# Side-chain changes in a minibinder against a Listeria acetyltransferase

The target was ribosomal-protein-S5-alanine N-acetyltransferase from Listeria: MKPLETKRLLLIEYTFEMIEATIKGISELEKVTGYDVSEDWPGIDFFFYLPYVLENVKNKPEMTKWTRLVVLKEEGIVIGEIGGQGNPDETGEIELGYSIVTDYQGHGYMKEALSGMIEWLLKQKKIKRIFARSFEQNTASIQVLKGTGFIYQEGHDEMQLGGKITLWELENK

The starting design was a helical minibinder of 65 residues: SVLYSTEAIQRFLFRNRGHPQIEELQRLMKKLEMSHDDVRRVYSIVMEDPSKLSSIIEILRKLAQ

Folding the sequences together gives this model.
């Protein structure tokens, strides 16, 4: 798919070949994409999530349209990812997950990336619900959600491994 | 003993992103170069009995020394 462009970022489709390359190693992903990759990307959570992403894409190749790598244009470097879980083509619902590597945090990149992704998602006629979850202690994630228009959903908190997970929905029209 | 489905593990991991103990577990499994199948077994044990998470971390720390 065509990259989404923001002021400082490119959001590029995370293709099957790129997912395979990531699992093999950073140098393979750099070769496939033509971008440098931040040493700290992927984060440990996303690294262990990738085998499941790969299996999903094998079964439904079109699912790659819902996950993008975050490239910082000035440096030509992958610094994070933003993507969805669910089956948006069939349900119209997408749960967003995202991360920026530590060295690039604090610059508004995640808010910028999420805003760009949301703008694109809202143009997709089939998308009817955009939501996210965050542990209540993850203040950085919660500030990004508030700053991009998500509304906390009272009464939908869940407990996971001793932590409270909050639900946030984007109200769109 | 129970091996959870790919979909169940995927949901578990997505829901628990940022959880410090899960991240430590993952860091240890990566350092130990554990196979995909063994990683699935570890997740399944934690999913079946969350109280085992701390002891599994300690076991893996000893193996990583």
């Amino acid at each position: 798919m065509k990259p989404l462009e923001t002021k400082r970022l490119l959001l590029i489709e995370y293709t099957f070949e790129m997912i395979e390359a990531t699992i093999k190693g950073i140098s393979e992903l750099e070769k496939v994409t033509g971008y440098d990759v931040s040493e700290d990307w992927p984060g440990i959570d996303f690294f262990f999530y990738l085998p499941y992403v790969l299996e999903n894409v094998k079964n439904k190749p079109e699912m790659t349209k819902w996950t993008r790598l975050v490239v910082l244009k000035e440096e030509g470097i992958v610094i994070g990812e933003i993507g969805g879980q669910g089956n948006p083509d069939e349900t119209g619902e997408i749960e967003l997950g995202y991360s920026i590597v530590t060295d690039y945090q604090g610059h508004g990149y995640m808010k910028e990336a999420l805003s760009g992704m949301i703008e694109w998602l809202l143009k997709q006629k089939k998308i009817k619900r955009i939501f996210a979850r965050s542990f209540e202690q993850n203040t950085a994630s919660i500030q990004v959600l508030k700053g991009t228009g998500f509304i906390y959903q009272e009464g939908h908190d869940e407990m996971q491994l001793g932590g409270k997970i909050t639900l946030w929905e984007l109200e769109n029209k | 003993s129970v091996l959870y489905s790919t979909e169940a593990i995927q949901r578990f991991l997505f829901r628990n992103r940022g959880h410090p103990q899960i991240e430590e577990l993952q860091r240890l499994m990566k350092k130990l170069e554990m196979s995909h199948d063994d990683v699935r077994r570890v997740y399944s044990i934690v999913m079946e009995d969350p109280s085992k998470l701390s002891s599994i971390i300690e076991i893996l720390r000893k193996l990583a020394q």

The site had two parts. A helical stretch of the target presented Ile44, Asp45 and the aromatic residues Phe47, Phe48, Tyr49 and Tyr52. Nearby strands contributed Gln85, Glu95, Arg133, Phe135 and Glu158, alongside Leu161 in a loop. The binder's first helix spanned both parts, while its second and third lay mainly against the helical stretch.

All structures and outcomes here were computed, and none was measured. Each variant was made from the best design so far, called the working design, and compared with it.

## Glutamine 26 to aspartate

This change likely disfavored complex formation by a large margin, and was dropped. Gln26, in the binder's second helix, had packed against target Ile44 and Phe48. Aspartate made no lasting contact, and the binder adopted a different pose. A short, charged side chain probably suited this nonpolar patch poorly.

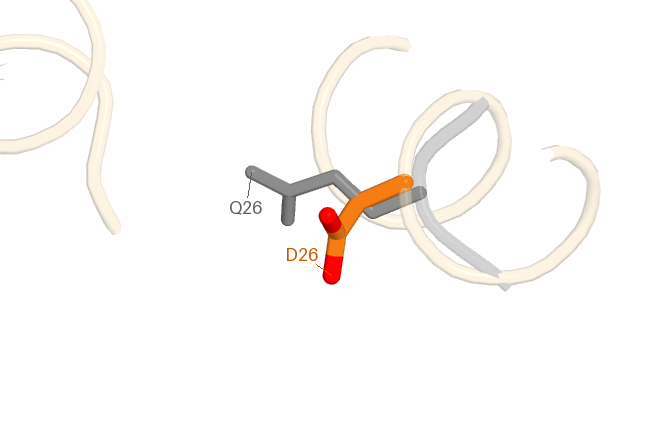
Glutamine 26 to aspartate, with the old binder laid onto the new pose and no target residue near enough to draw; close-ups show old side chains gray, new ones orange and target residues blue. In every panel, a dashed line is a polar contact in that particular model; a bond that most other predictions lack is treated as absent in the text.

## Arginine 15 to glutamine, arginine 17 to valine, arginine 27 to tyrosine

These changes greatly impaired predicted binding and were discarded. Binder Arg15 had formed a salt bridge with target Glu158, Arg17 had rested on target Asp45, and Arg27 had grazed target Ile44. Removing two arginines near acidic groups may have been costly, but the variant could not be placed reliably, and no single change could be blamed.

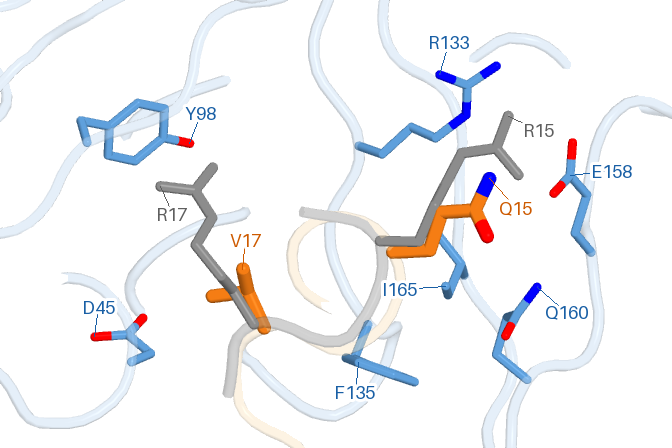
Arginine 15 to glutamine and arginine 17 to valine, laid onto the earlier pose near target Asp45, Arg133 and Glu158.

## Glutamate 23 to aspartate, arginine 27 to threonine, lysine 30 to phenylalanine

The computed effect of these second-helix changes was to leave binding as it was, and they were not kept. Phe30 covered target Ile44, Phe47 and Phe48, as lysine had. Asp23 lost its predecessor's packing on target Ile44, while position 27 remained marginal.

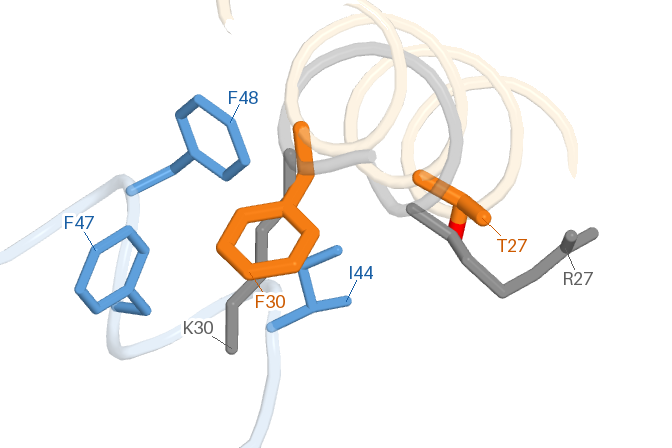
Lysine 30 to phenylalanine and arginine 27 to threonine, with target Ile44, Phe47 and Phe48.

## Glutamine 10 to arginine, lysine 30 to tyrosine

Bearing these substitutions, the binder was predicted to bind about as strongly as before, and neither was adopted. Arg10, in the first helix, gave up glutamine's hydrogen bonds to target Tyr49 and Asn56 but still lay against target Tyr49 and Tyr52. Tyr30 kept lysine's three partners, suggesting that lysine's hydrocarbon stem already served as well as a ring.

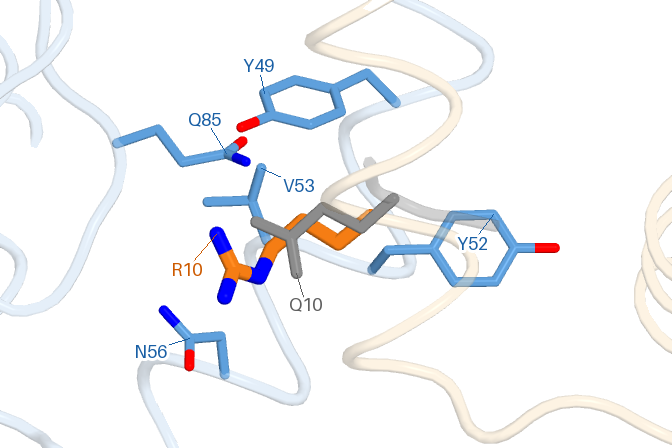
Glutamine 10 to arginine, with target Tyr49, Tyr52 and Asn56.

## Arginine 40 to histidine

After this change, the modelled binder held the target more tightly, and it became the working design. Both side chains, in the third helix, only brushed target Tyr52. Binder Leu13 gained packing on target Tyr49, and binder Tyr43 on target Tyr52, but those contacts had also appeared in a neutral variant and did not clearly explain the gain.

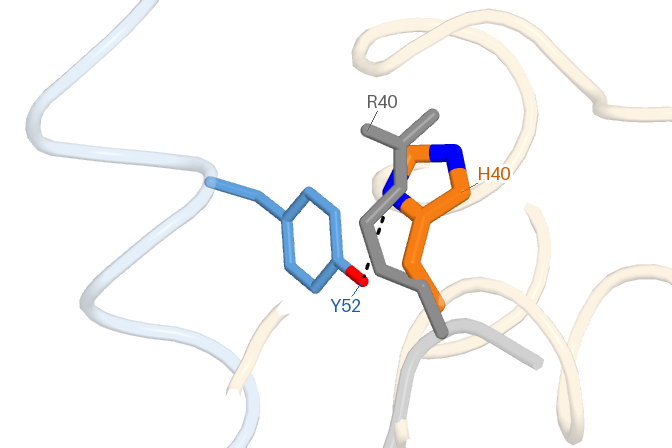
Arginine 40 to histidine, beside target Tyr52.

## Phenylalanine 12 to tyrosine, histidine 36 to glutamate

This pair likely disfavored complex formation and was set aside. Binder Phe12 had packed on target Leu161, which tyrosine scarcely reached. In the third helix, Glu36 lost histidine's contact with target Tyr52, and binder Tyr43 also left that ring. Added polarity beside either of these largely nonpolar surfaces could have been responsible.

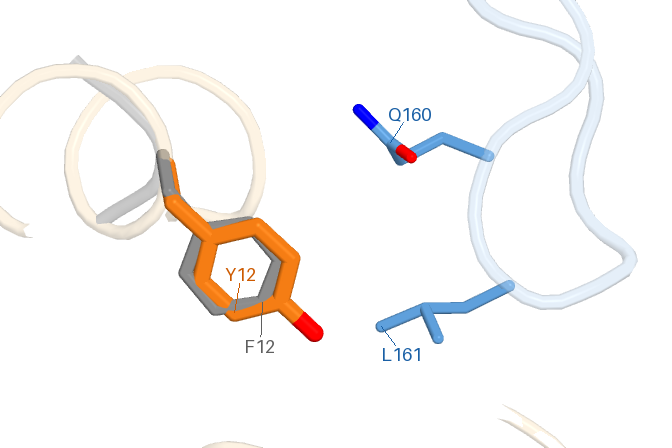
Phenylalanine 12 to tyrosine, with target Gln160 and Leu161.

## Glutamine 26 to leucine, tyrosine 43 to leucine

The two leucines improved predicted binding and entered the working design. Leu26 retained glutamine's contacts with target Ile44 and Phe48 and also reached target Asp45. Leu43, in the third helix, largely surrendered tyrosine's packing on target Tyr52. A nonpolar residue on the hydrophobic patch was the more plausible source of the gain, although the changes were not separated.

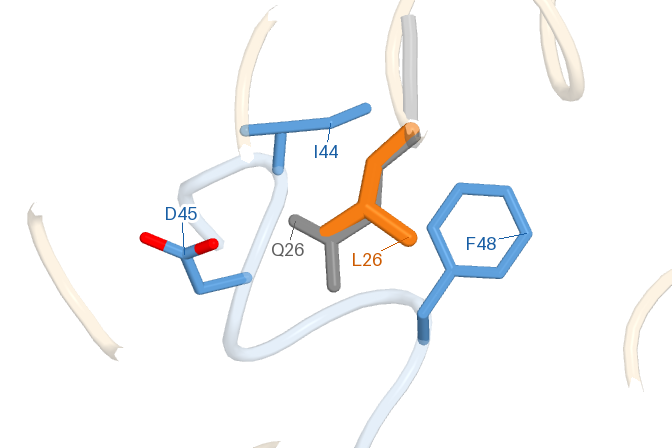
Glutamine 26 to leucine, with target Ile44, Asp45 and Phe48.

## Leucine 26 to methionine, leucine 43 to tyrosine

These changes did little to computed binding, so the leucines stayed. Met26 met the same three target residues as leucine, and Tyr43 regained target Tyr52. Since the earlier advantage survived the return of tyrosine, hydrophobic character at position 26 seemed its likelier cause.

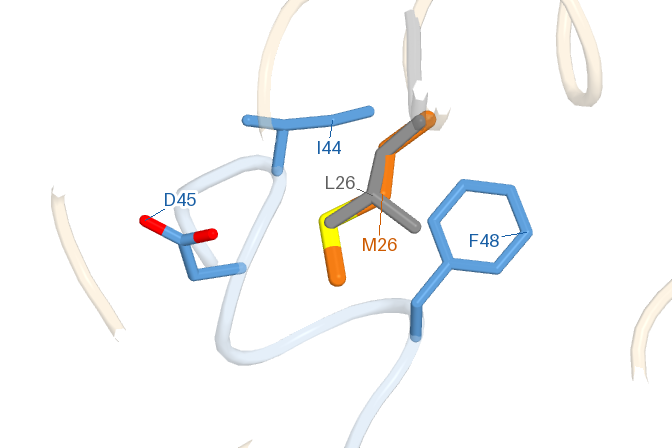
Leucine 26 to methionine, with target Ile44, Asp45 and Phe48.

## Arginine 11 to aspartate, glutamine 21 to arginine, glutamate 23 to glutamine

With these substitutions, the binder was expected to bind more strongly, and all three were carried forward. Asp11, in the first helix, hydrogen-bonded to target Gln85, which arginine had hardly touched. Gln23 replaced a like-charge encounter with target Asp45 by a hydrogen bond, since an amide can donate where a carboxylate cannot. Position 21 had no stable contact either way. The credit could not be divided.

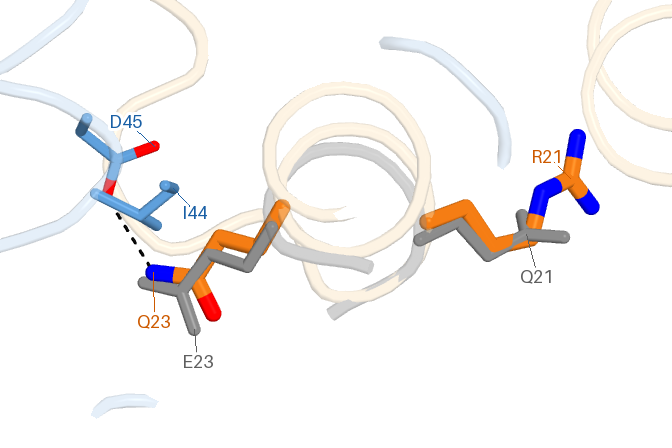
Glutamate 23 to glutamine and glutamine 21 to arginine, with target Ile44 and Asp45.

## Leucine 13 to phenylalanine

After this change, the predicted hold on the target was looser, and leucine was retained. Both residues packed from the first helix against target Phe48, Tyr49 and Tyr52. The larger, rigid ring may have fitted this aromatic cluster less well, though the contacts alone did not show why.

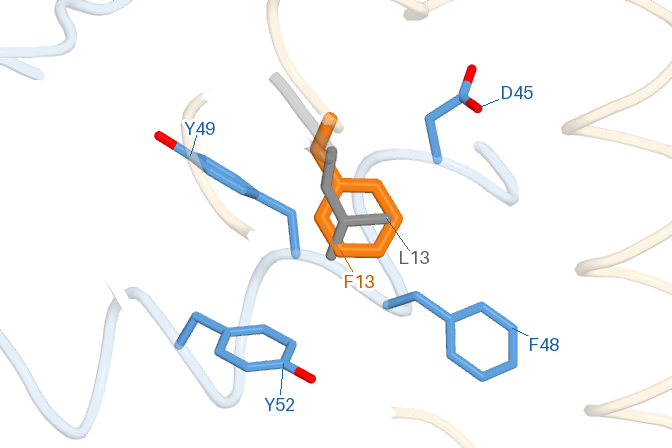
Leucine 13 to phenylalanine, among target Asp45, Phe48, Tyr49 and Tyr52.

## Glutamine 10 to leucine, phenylalanine 12 to tyrosine, phenylalanine 14 to leucine

These first-helix changes likely disfavored complex formation severely, and were dropped. Leu10 could not hydrogen-bond to target Tyr49, and Tyr12 again withdrew from target Leu161. Leu14 kept target Tyr49 and Gln85 but fell short of target Glu95 and Gly97, which phenylalanine had reached. That lost reach into the strands may have mattered, but it was not tested alone.

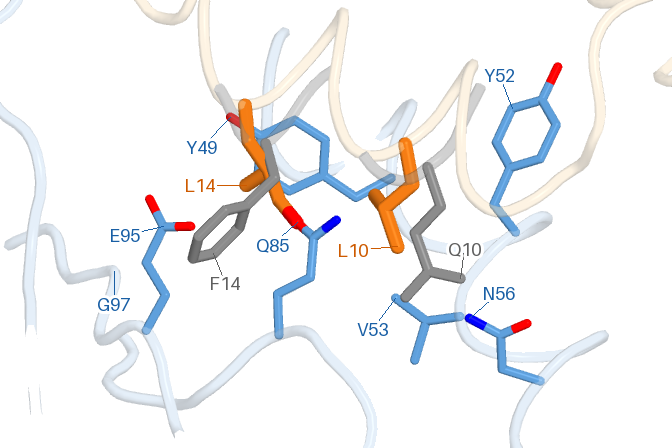
Glutamine 10 to leucine and phenylalanine 14 to leucine, with target Tyr49, Tyr52, Gln85, Glu95 and Gly97.

## Glutamine 23 to glutamate, valine 39 to isoleucine

This pair impaired predicted binding and was not kept. Glu23 exchanged the hydrogen bond to target Asp45 for a close approach of two negative charges. Ile39, in the third helix, packed on target Phe48 as valine had. Repulsion, extra bulk or both could have contributed.

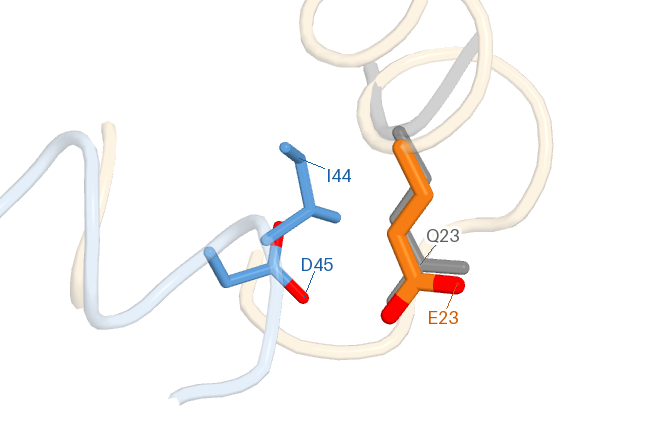
Glutamine 23 to glutamate, with target Ile44 and Asp45.

## Lysine 30 to arginine

Arginine left computed binding essentially as it was, and lysine stayed. Both lay across target Ile44, Phe47 and Phe48, consistent with a position that needed a sizeable side chain more than a particular end group.

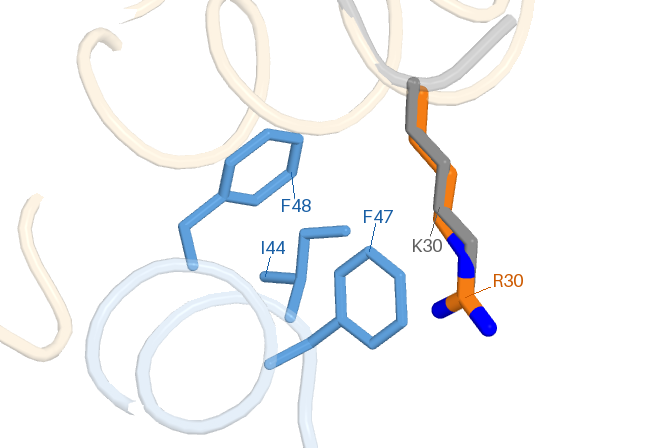
Lysine 30 to arginine, with target Ile44, Phe47 and Phe48.

## Arginine 15 to asparagine

Bearing asparagine, the binder had about the same predicted strength, and the change was not adopted. At the end of the first helix, Arg15 had paired with target Glu158 while sitting near the like charge of target Arg133. Asn15 hydrogen-bonded to Arg133 instead. Losing an attraction and a repulsion together may have balanced out.

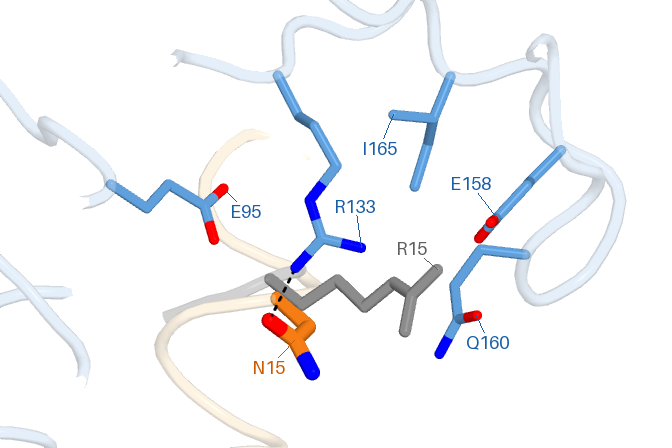
Arginine 15 to asparagine, with target Arg133 and Glu158 among its neighbors.

## Aspartate 11 to glutamate, leucine 13 to methionine, lysine 30 to proline

After these changes, the modelled binder held on far more loosely, and the variant was discarded. Glu11 lost the hydrogen bond to target Gln85, and Met13 lost contact with target Tyr52. Pro30 kept only target Phe48 of lysine's three partners. Proline, which lacks a backbone amide hydrogen, may also have strained the second helix.

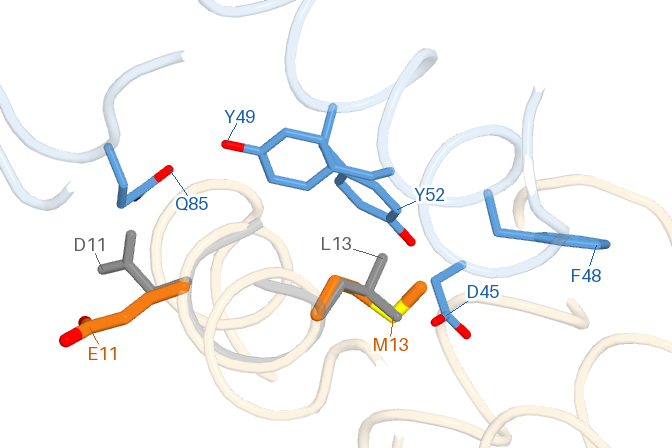
Leucine 13 to methionine and aspartate 11 to glutamate, with target Phe48, Tyr49, Tyr52 and Gln85.

## Aspartate 11 to glutamate, glycine 18 to alanine, glutamine 23 to glutamate

Together these changes likely left complex formation unaffected, and none was kept. The glutamates forfeited hydrogen bonds to target Gln85 and Asp45, while Ala18, in the first loop, preserved glycine's backbone bond to target Asp45. Unless alanine compensated, neither lost bond was essential, and neither glutamate alone explained the earlier losses.

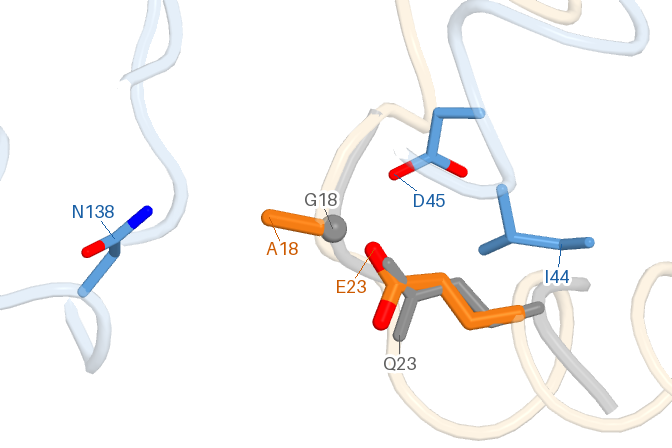
Glutamine 23 to glutamate and glycine 18 to alanine, with target Ile44, Asp45 and Asn138.

## Phenylalanine 12 to tryptophan

Tryptophan did not appreciably move predicted binding, and phenylalanine stayed. The larger ring only skimmed target Gln160 and Leu161. Close packing on Leu161 from this position therefore seemed dispensable, making its loss a doubtful explanation for the Tyr12 variants.

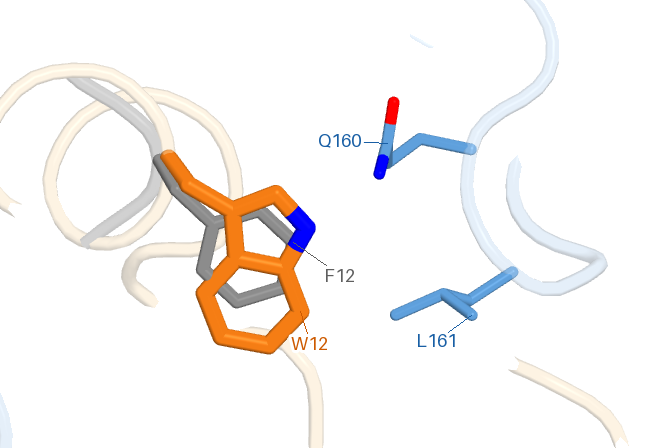
Phenylalanine 12 to tryptophan, with target Gln160 and Leu161.

## Leucine 43 to aspartate

The computed effect of aspartate was to weaken binding, so leucine remained. Asp43 hydrogen-bonded to target Tyr52, which leucine had only brushed, but binder His40 lost the hydrogen bond it had by then formed to that residue. The exchange may not have repaid the cost of bringing a charge beside the ring.

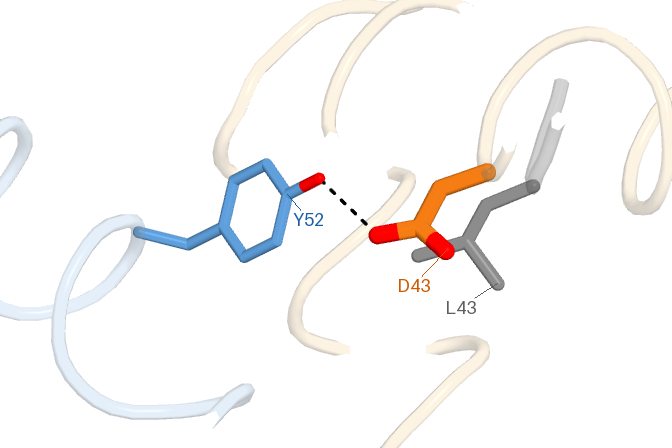
Leucine 43 to aspartate, beside target Tyr52.

## The final design

The best design carried Asp11, Arg21, Gln23, Leu26, His40 and Leu43. It was predicted to bind far better than the starting design, with a confidently modelled interface.

Its sequence was: SVLYSTEAIQDFLFRNRGHPRIQELLRLMKKLEMSHDDVHRVLSIVMEDPSKLSSIIEILRKLAQ

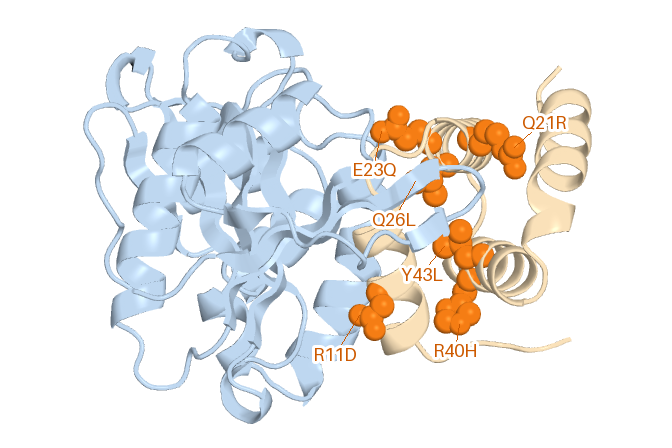
The final complex, with the target pale blue, the binder pale orange and side chains that differ from the start as orange spheres.

## What the target wants from a binder

The predictions favored nonpolar cover for the target's helical stretch. That meant leucine or methionine at binder position 26 against target Ile44 and Phe48, leucine at 13 within the aromatic cluster, and a long or aromatic side chain at 30. Histidine was preferred to arginine at 40, beside target Tyr52.

Elsewhere, the best design retained Phe14 reaching into the target's strands, and His19 and Ile22 against target Leu161, though none was tested alone. Binder Asp11 and Gln23 offered hydrogen bonds to target Gln85 and Asp45, with less certain benefit, while positions 12 and 15 each tolerated a quite different side chain.

The predictions argued against aspartate at 26 or 43 and phenylalanine at 13. On the evidence of combined changes only, they also discouraged proline at 30, a smaller residue at 14, and replacing the arginines at 15, 17 and 27 together.